# Fitting a nanobody to an S24/S26 peptidase domain

A surface that mixes hydrophobic side chains with charged groups and backbone amides sets a binder two tasks: it must cover the nonpolar parts, and it must compensate any polar group that it separates from water. The site considered here, on a Peptidase S24/S26A/S26B/S26C domain-containing protein from Candidatus Curtissbacteria, spreads such a mixture across strands and loops.

Target sequence: MRLLPFSRFIVHEHSMIPAYKPGDHVLTFNWSLPRVGDVVVFMQQGKSFIKRIEKVENGEVFISGDNKKESAKFSPIDQKDIIGKVIFRY

Starting nanobody sequence: QLQLVESGGGLVQAGGSLRLSCTASGSADIMGWFRQGPGKEREFVASIIVIIGRTYYVDSVKGRFTISRDNAKNTLYLQMNSLKSEDTAVYYCAAEDFSDPPGKLHWGKGTRVTVSS

Here is the predicted structure of the unmutated complex.
């Protein structure tokens, strides 16, 4: 069982440049409600992704990458698939 | 190996206050307090991200407990106000070093807090 409300991840994708680059380590806080502007880590089909929340509507969370040149569009995600809000890069 | 030594536990009446201290032998990236009540699992109470000073609390202690750190003394504090009988527990200092594997925690031996009515 997880005892801490934090998780640690390594960024591997380019979708959040310049704020987060491949090789960056990020810390998430896992007990926050999603809000517009938050950067989140979420799970889809066994993979984790880092994206920014653009809109929250009717329990659906609309996300995008900051790097418009490298960012794929995602379908809205369920709030329950969010692991946590990125609060620290190291 | 990072060493954590707690102090400040004791017997206190409901509504009272107590301050716990935890002195660390070295630096850590996240420090926090956990507690284990009688017959219960160890639960998170509060944490601080050392470099940025940001704090986090379990909902049941928000507004009553304050976590803080004295960087010069390498000491973590938990100020506990408006204590309730359900706060009775052994309180453990914990730390995470980002050079360790994720989820590895260093633990103190704990300090007992008893809240009487």
């Amino acid at each position: 069982m997880r005892l801490l409300p934090f998780s640690r991840f390594i960024v591997h994708e380019h979708s959040m440049i310049p704020a987060y680059k491949p090789g960056d380590h990020v810390l998430t806080f896992n007990w926050s409600l999603p809000r517009v502007g938050d950067v989140v880590v979420f799970m889809q089909q066994g993979k984790s992704f880092i994206k920014r929340i653009e809109k929250v509507e009717n329990g659906e969370v609309f996300i995008s990458g900051d790097n418009k040149k490298e960012s794929a569009k995602f379908s809205p995600i369920d709030q329950k698939d969010i692991i946590g809000k990125v609060i620290f890069r190291y | 190996q990072l060493q954590l030594v707690e102090s400040g536990g004791g017997l206190v009446q409901a509504g009272g206050s107590l301050r716990l201290s935890c002195t660390a032998s070295g630096s850590a990236d996240i420090m926090g307090w956990f507690r284990q009540g009688p017959g219960k699992e160890r639960e998170f109470v509060a944490s601080i991200i050392v470099i940025i000073g940001r704090t986090y609390y379990v909902d049941s202690v928000k507004g009553r407990f304050t976590i803080s750190r004295d960087n010069a003394k390498n000491t973590l504090y938990l100020q506990m106000n408006s204590l309730k009988s359900e706060d009775t527990a052994v309180y453990y200092c914990a730390a995470e070093d980002f050079s360790d594997p994720p989820g590895k925690l260093h633990w103190g031996k704990g300090t007992r807090v008893t809240v009487s009515s």

All structures and outcomes below are computed from models of the interface, and none is measured. Residues are numbered sequentially along each chain, without an antibody numbering scheme. Each trial mutates the binder and is compared with the working design, the best sequence up to that point.

## Trial 1: Ile30 to Phe and Tyr56 to Met

The model indicates that Ile30 to Phe with Tyr56 to Met weakens the interface. Ile30, in CDR1, initially rests against target Phe6 and Leu27, while Tyr56, bordering CDR2, meets target Phe6, Phe29 and Ile87. The variant cannot be placed reliably, so the cause is unresolved.

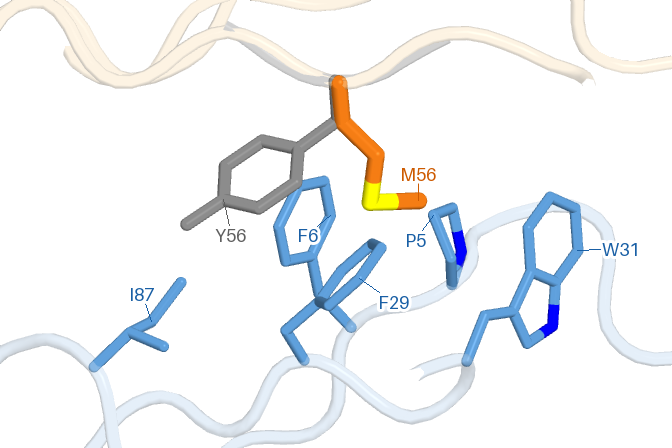
Tyr56 to Met on the earlier pose, with the old side chain gray, the new one orange, and target residues including Phe6, Phe29 and Ile87 blue. Only one of the repeated predictions is pictured each time, with dashes for its possible hydrogen bonds; only those that persist from model to model count as bonds in the text.

## Trial 2: Ile52 to Val and Phe98 to Met

The variant carrying Ile52 to Val and Phe98 to Met roughly keeps the predicted strength of the working design, and is not adopted. In a shifted pose, Val52 in CDR2 still touches target Phe88. Met98 in CDR3 stays against target Arg8 but loses a backbone hydrogen bond to it, along with packing on target Leu27, Phe88 and Tyr90. A new salt bridge from binder Asp29 to target Arg8 may compensate.

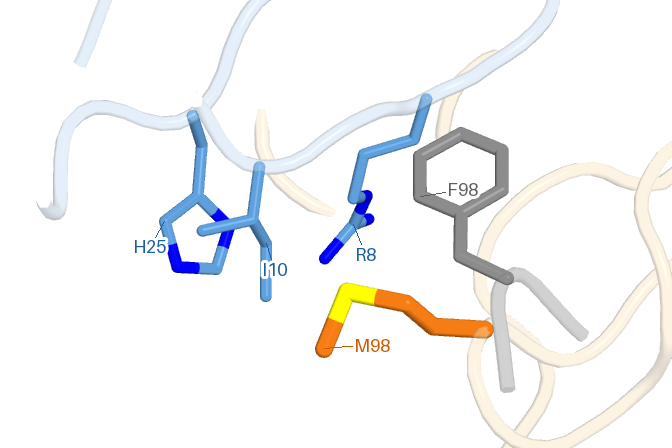
Phe98 to Met on the new pose, with target Arg8, Ile10 and His25.

## Trial 3: Ile51 to Val and Pro102 to Trp

With Ile51 to Val and Pro102 to Trp, predicted affinity falls. The original residues contact target Phe88 and Arg8, respectively. No dependable pose emerges to show whether the shorter side chain or the bulky indole is responsible.

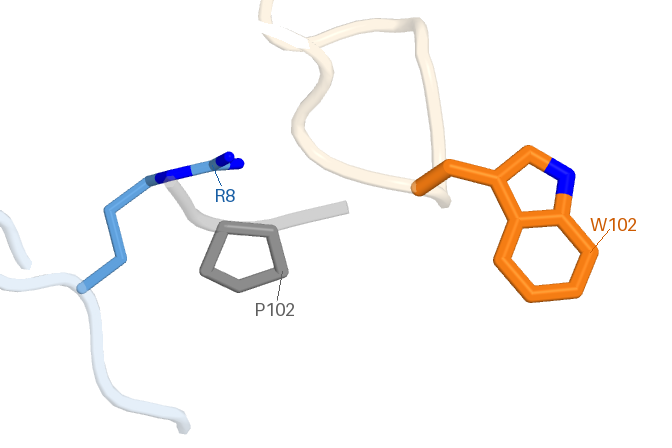
Pro102 to Trp on the earlier pose, with target Arg8.

## Trial 4: Ile51 to Phe and Glu96 to Leu

Ile51 to Phe with Glu96 to Leu weakens the modelled interface. Ile51 lies against target Phe88, and Glu96 in CDR3 forms a salt bridge with target Arg8. Leucine cannot supply that charge, although the uncertain placement prevents blaming either mutation.

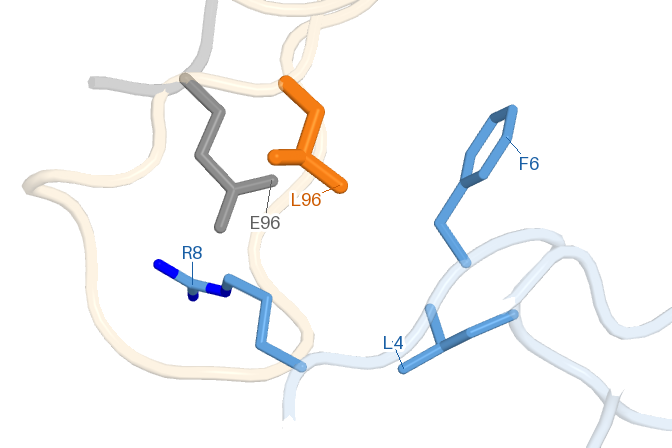
Glu96 to Leu, with target Leu4, Phe6 and Arg8.

## Trial 5: Ile30 to Val

The Ile30 to Val variant loses predicted strength against the working design, still the starting sequence. Removing a methyl group may loosen packing on target Phe6 and Leu27, but the pose is too uncertain to confirm this.

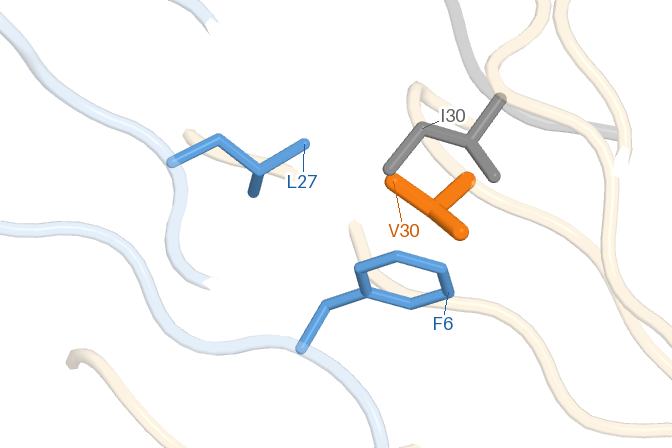
Ile30 to Val, with target Phe6 and Leu27.

## Trial 6: Asp29 to Val and Ser99 to Arg

With Asp29 to Val and Ser99 to Arg, predicted affinity rises sharply, and both are carried forward. Asp29 has no stable partner on the target, whereas Val29 packs against target Arg8; position 99 makes no lasting contact before or after. The binder shifts, gaining contacts with target Pro5, Ser7 and Tyr90 while losing others, including the salt bridge of binder Glu96. The benefit may come from this repositioning as a whole.

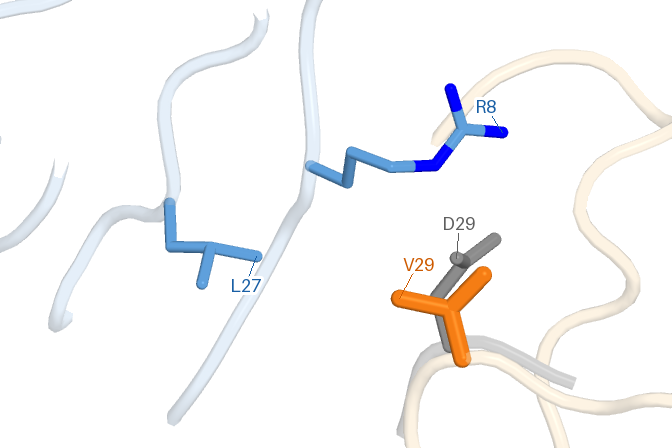
Asp29 to Val on the new pose, with target Arg8 and Leu27.

## Trial 7: Ile30 to Val and Arg54 to Leu

According to the model, Ile30 to Val with Arg54 to Leu strengthens the interface, and both are kept. Position 30 retains target Phe6 and exchanges target Ser7 for Leu4. Position 54 in CDR2 also remains on target Phe6, now offering the ring a nonpolar neighbour. Since Val30 alone was unfavourable earlier, either the new pose suits it or Leu54 outweighs its cost.

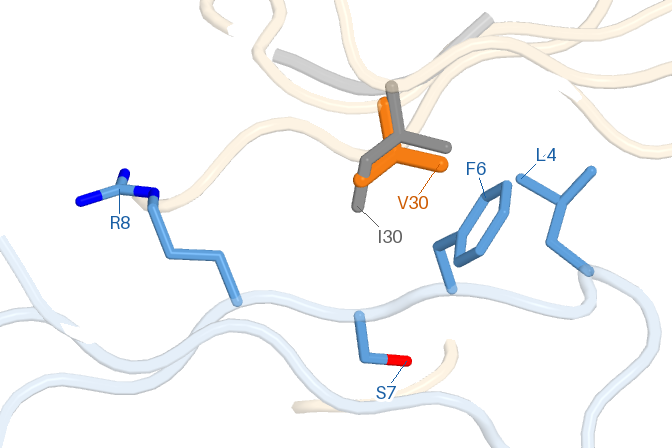
Ile30 to Val, with target Leu4, Phe6, Ser7 and Arg8.

## Trial 8: Ile49 to Asn and Phe98 to Ala

The computed interaction loses strength with Ile49 to Asn and Phe98 to Ala. Asn49 in CDR2 preserves contact with target Phe6 and Leu27, but a polar amide probably suits them poorly. Ala98 only grazes target Arg8, against which the phenylalanine packed, and binder Val29 loses that arginine too.

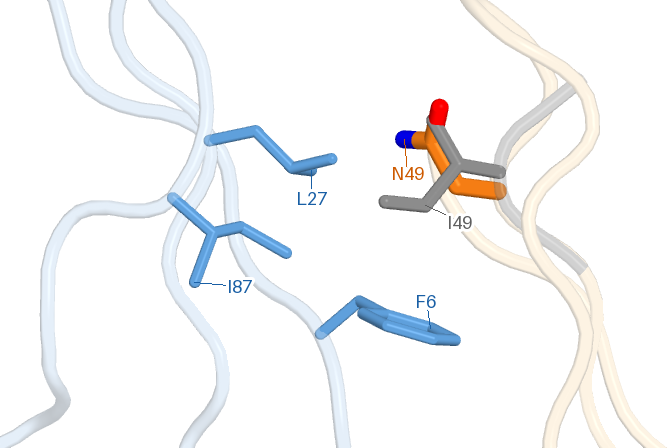
Ile49 to Asn, with target Phe6, Leu27 and Ile87.

## Trial 9: Ile49 to Leu and Asp97 to Pro

With Ile49 to Leu and Asp97 to Pro, expected affinity rises, and both join the working design. Leu49 keeps target Phe6 and Leu27, while neither residue at 97 engages the target steadily. Nearby, binder Glu96 gains a salt bridge to target Arg2 and contact with Ser7, and the backbone of binder Arg99 hydrogen-bonds to target Arg8. Proline restricts backbone rotation and may help arrange CDR3 for these interactions.

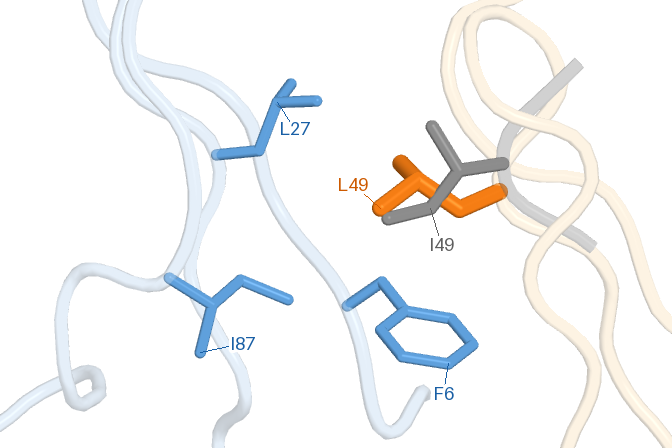
Ile49 to Leu, with target Phe6, Leu27 and Ile87.

## Trial 10: Leu49 to Phe and Asp100 to Met

The model finds that Leu49 to Phe with Asp100 to Met weakens the interface. Phe49 keeps target Leu27 but leaves Phe6 for Phe88 and Tyr90. Asp100 hydrogen-bonds to the target's Ile10 backbone and to its His12, whereas Met100 finds no regular partner. The new aromatic contacts apparently do not repay these losses.

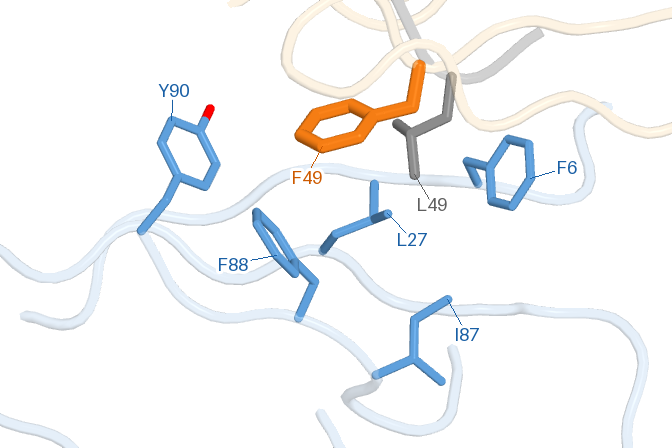
Leu49 to Phe, with target Phe6, Leu27, Phe88 and Tyr90.

## Trial 11: Ser47 to Leu and Ile52 to Val

The variant with Ser47 to Leu and Ile52 to Val loses much of its predicted strength. Ser47, just before CDR2, sits against target Pro5 and Phe6, and Ile52 against target Leu27 and Phe88. Crowding at 47 is plausible, but there is no trustworthy pose to inspect.

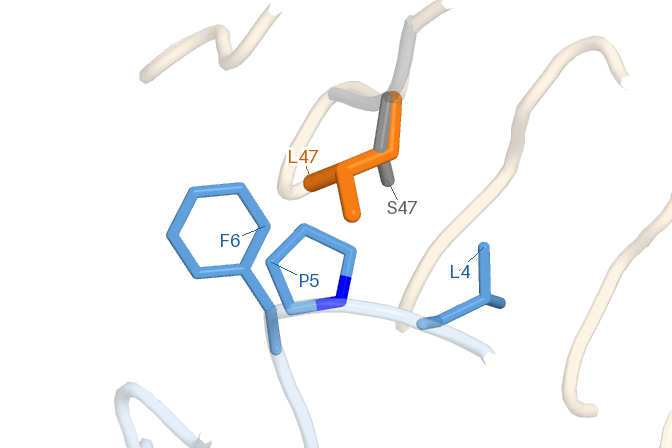
Ser47 to Leu on the earlier pose, with target Leu4, Pro5 and Phe6.

## Trial 12: Val30 to Leu and Leu49 to Ile

With Val30 to Leu and Leu49 to Ile, predicted affinity falls steeply. Position 49 keeps its partners, but the longer Leu30 trades target Leu4 for Leu27, and binder Val29 moves from target Arg8 to Leu27 and Tyr90. Even conservative mutations seem able to disturb the seating of CDR1.

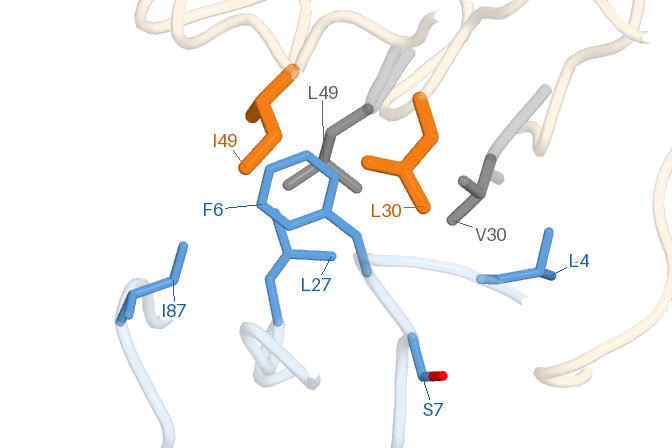
Val30 to Leu and Leu49 to Ile, with target Leu4, Phe6 and Leu27.

## Trial 13: Val50 to Thr

Val50 to Thr strengthens the modelled interface and is retained. Neither residue at this CDR2 position contacts the target consistently, so the effect is presumably indirect. Binder Val30 gains packing on target Ser7, binder Glu96 hydrogen-bonds to that serine, and framework Phe44 of the binder reaches target Leu4.

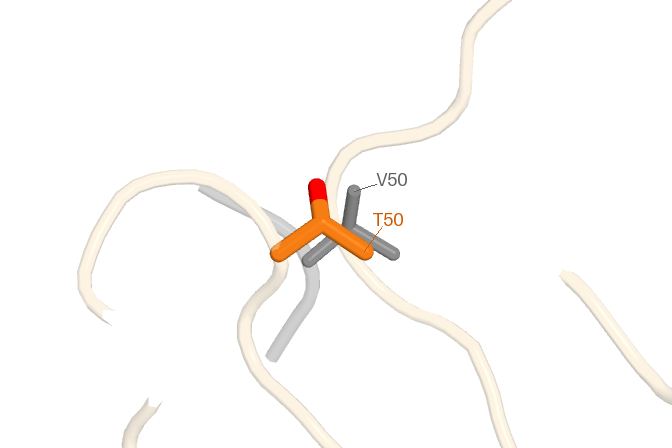
Val50 to Thr, with no target residue near enough to draw.

## Trial 14: Ile52 to Trp and Tyr56 to Met

The predicted interaction loses considerable strength with Ile52 to Trp and Tyr56 to Met. Met56 preserves the tyrosine's contacts with target Pro5, Phe6, Phe29 and Trp31, while Trp52 exchanges target Leu27 for Ile87. The pose shifts, perhaps to accommodate the indole, separating binder Val30 from target Leu4 and Ser7, and binder Phe34 from target Leu3.

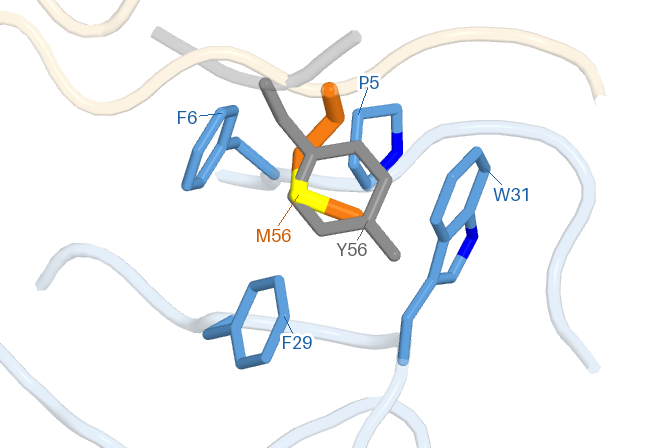
Tyr56 to Met, with target Pro5, Phe6, Phe29 and Trp31.

## Trial 15: Ser47 to Met and Asp100 to Ile

With Ser47 to Met and Asp100 to Ile, computed affinity falls sharply. Methionine adds bulk beside target Pro5 and Phe6, and isoleucine cannot reproduce the aspartate's hydrogen bonds to target Ile10 and His12. Either could matter, but the variant's binding geometry remains undetermined.

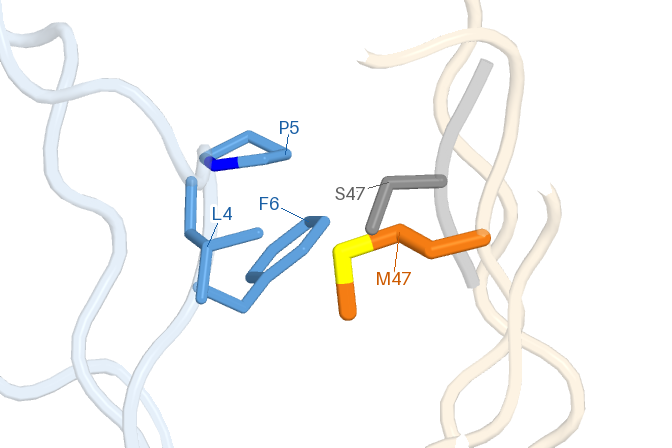
Ser47 to Met, with target Leu4, Pro5 and Phe6.

## Trial 16: Val30 to Glu and Glu96 to Thr

In the model, Val30 to Glu with Glu96 to Thr weakens the interface. Glu30 still touches target Leu4 and Phe6 and adds a hydrogen bond to the latter's backbone. Thr96 merely brushes target Leu4, giving up the salt bridge to Arg2 and hydrogen bonds to Ser7 and the Arg8 backbone. That loss probably outweighs the gain.

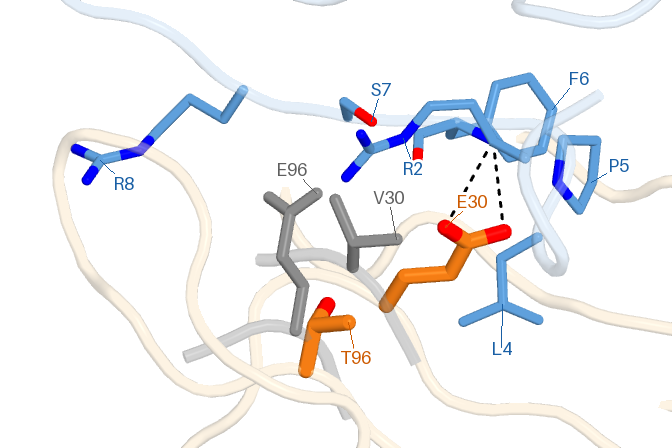
Val30 to Glu and Glu96 to Thr, with target Arg2, Phe6, Ser7 and Arg8.

## Trial 17: Ser47 to Tyr and Asp100 to Leu

The variant with Ser47 to Tyr and Asp100 to Leu is predicted to bind far more weakly than the working design. Tyr47 leaves target Pro5 and reaches Phe29 and Ile87, while Leu100 replaces contacts to target Ile10 and His12 with a backbone hydrogen bond to Arg8. The binder shifts and CDR1 loses target Leu4, Ser7 and Arg8, suggesting that the new packing costs a better overall fit.

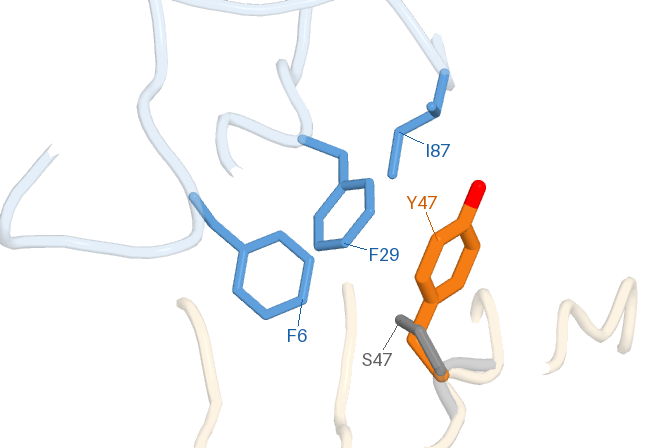
Ser47 to Tyr on the new pose, with target Phe6, Phe29 and Ile87.

## Trial 18: Phe98 to Gln

With Phe98 to Gln, predicted affinity stays about where it was, and the working design keeps phenylalanine. Glutamine scarcely reaches target Arg8, so the ring's packing on that residue appears to contribute little in this pose.

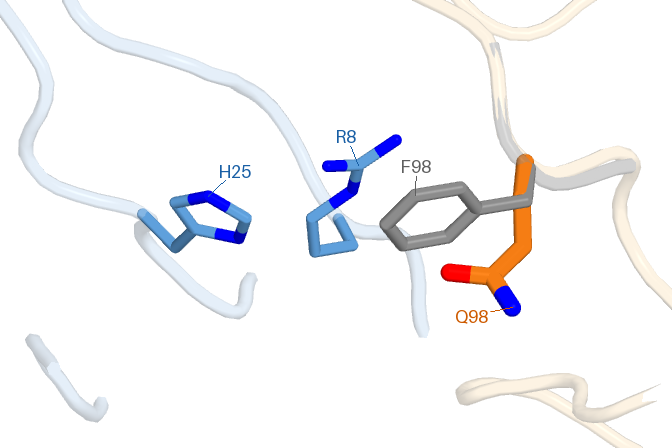
Phe98 to Gln, with target Arg8 and His25.

## Trial 19: Glu96 to Ile

Glu96 to Ile greatly weakens the modelled interface. Packing on target Phe6 and Arg8 replaces the polar bonds to target Arg2, Ser7 and the Arg8 backbone, and the pose shifts, displacing CDR1 contacts. This isolated mutation suggests that the carboxylate helps hold the binder in register.

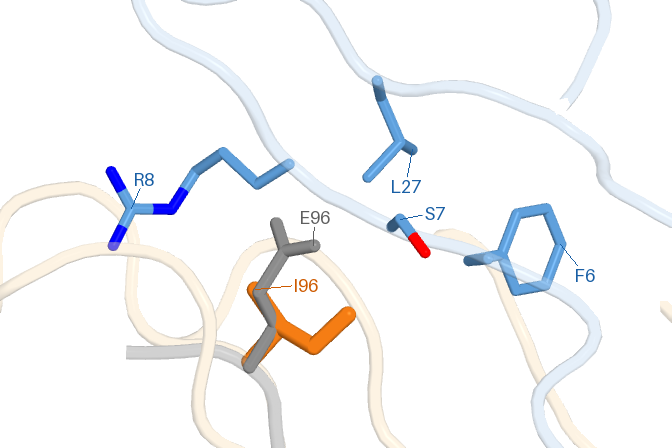
Glu96 to Ile on the new pose, with target Phe6, Ser7, Arg8 and Leu27.

## What the target asks of a binder

The best design is that of trial 13, which has a confidently modelled interface and is predicted to bind far better than the start. It carries Asp29 to Val, Ile30 to Val, Ile49 to Leu, Val50 to Thr, Arg54 to Leu, Asp97 to Pro and Ser99 to Arg.

Final sequence: QLQLVESGGGLVQAGGSLRLSCTASGSAVVMGWFRQGPGKEREFVASILTIIGLTYYVDSVKGRFTISRDNAKNTLYLQMNSLKSEDTAVYYCAAEPFRDPPGKLHWGKGTRVTVSS

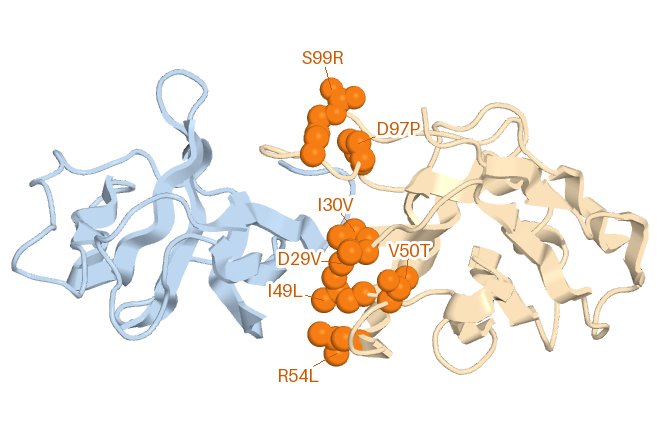
The final complex, with the target pale blue, the binder pale orange and mutated side chains as orange spheres.

The predictions favour a hydrophobic surround for target Phe6, supplied by binder Val30, Leu49, Leu54 and Tyr56, with a small serine at 47. Binder Phe34, Phe44 and Leu105 cover the target's Leu3 to Pro5 segment, binder Ile52 meets target Leu27 and Phe88, and binder Val29 rests on target Arg8. In CDR3 they favour acidic side chains: Glu96 for target Arg2 and Ser7, and Asp100 for target Ile10 and His12. Binder Thr50, and possibly Pro97, appear to help indirectly, while position 98 tolerates glutamine.

The predictions disfavour removing the carboxylate at 96. On the weaker evidence of paired mutations, they also disfavour bulky residues at 47 and 52, leucine at 30, polar or aromatic residues at 49, and hydrophobic replacements at 100.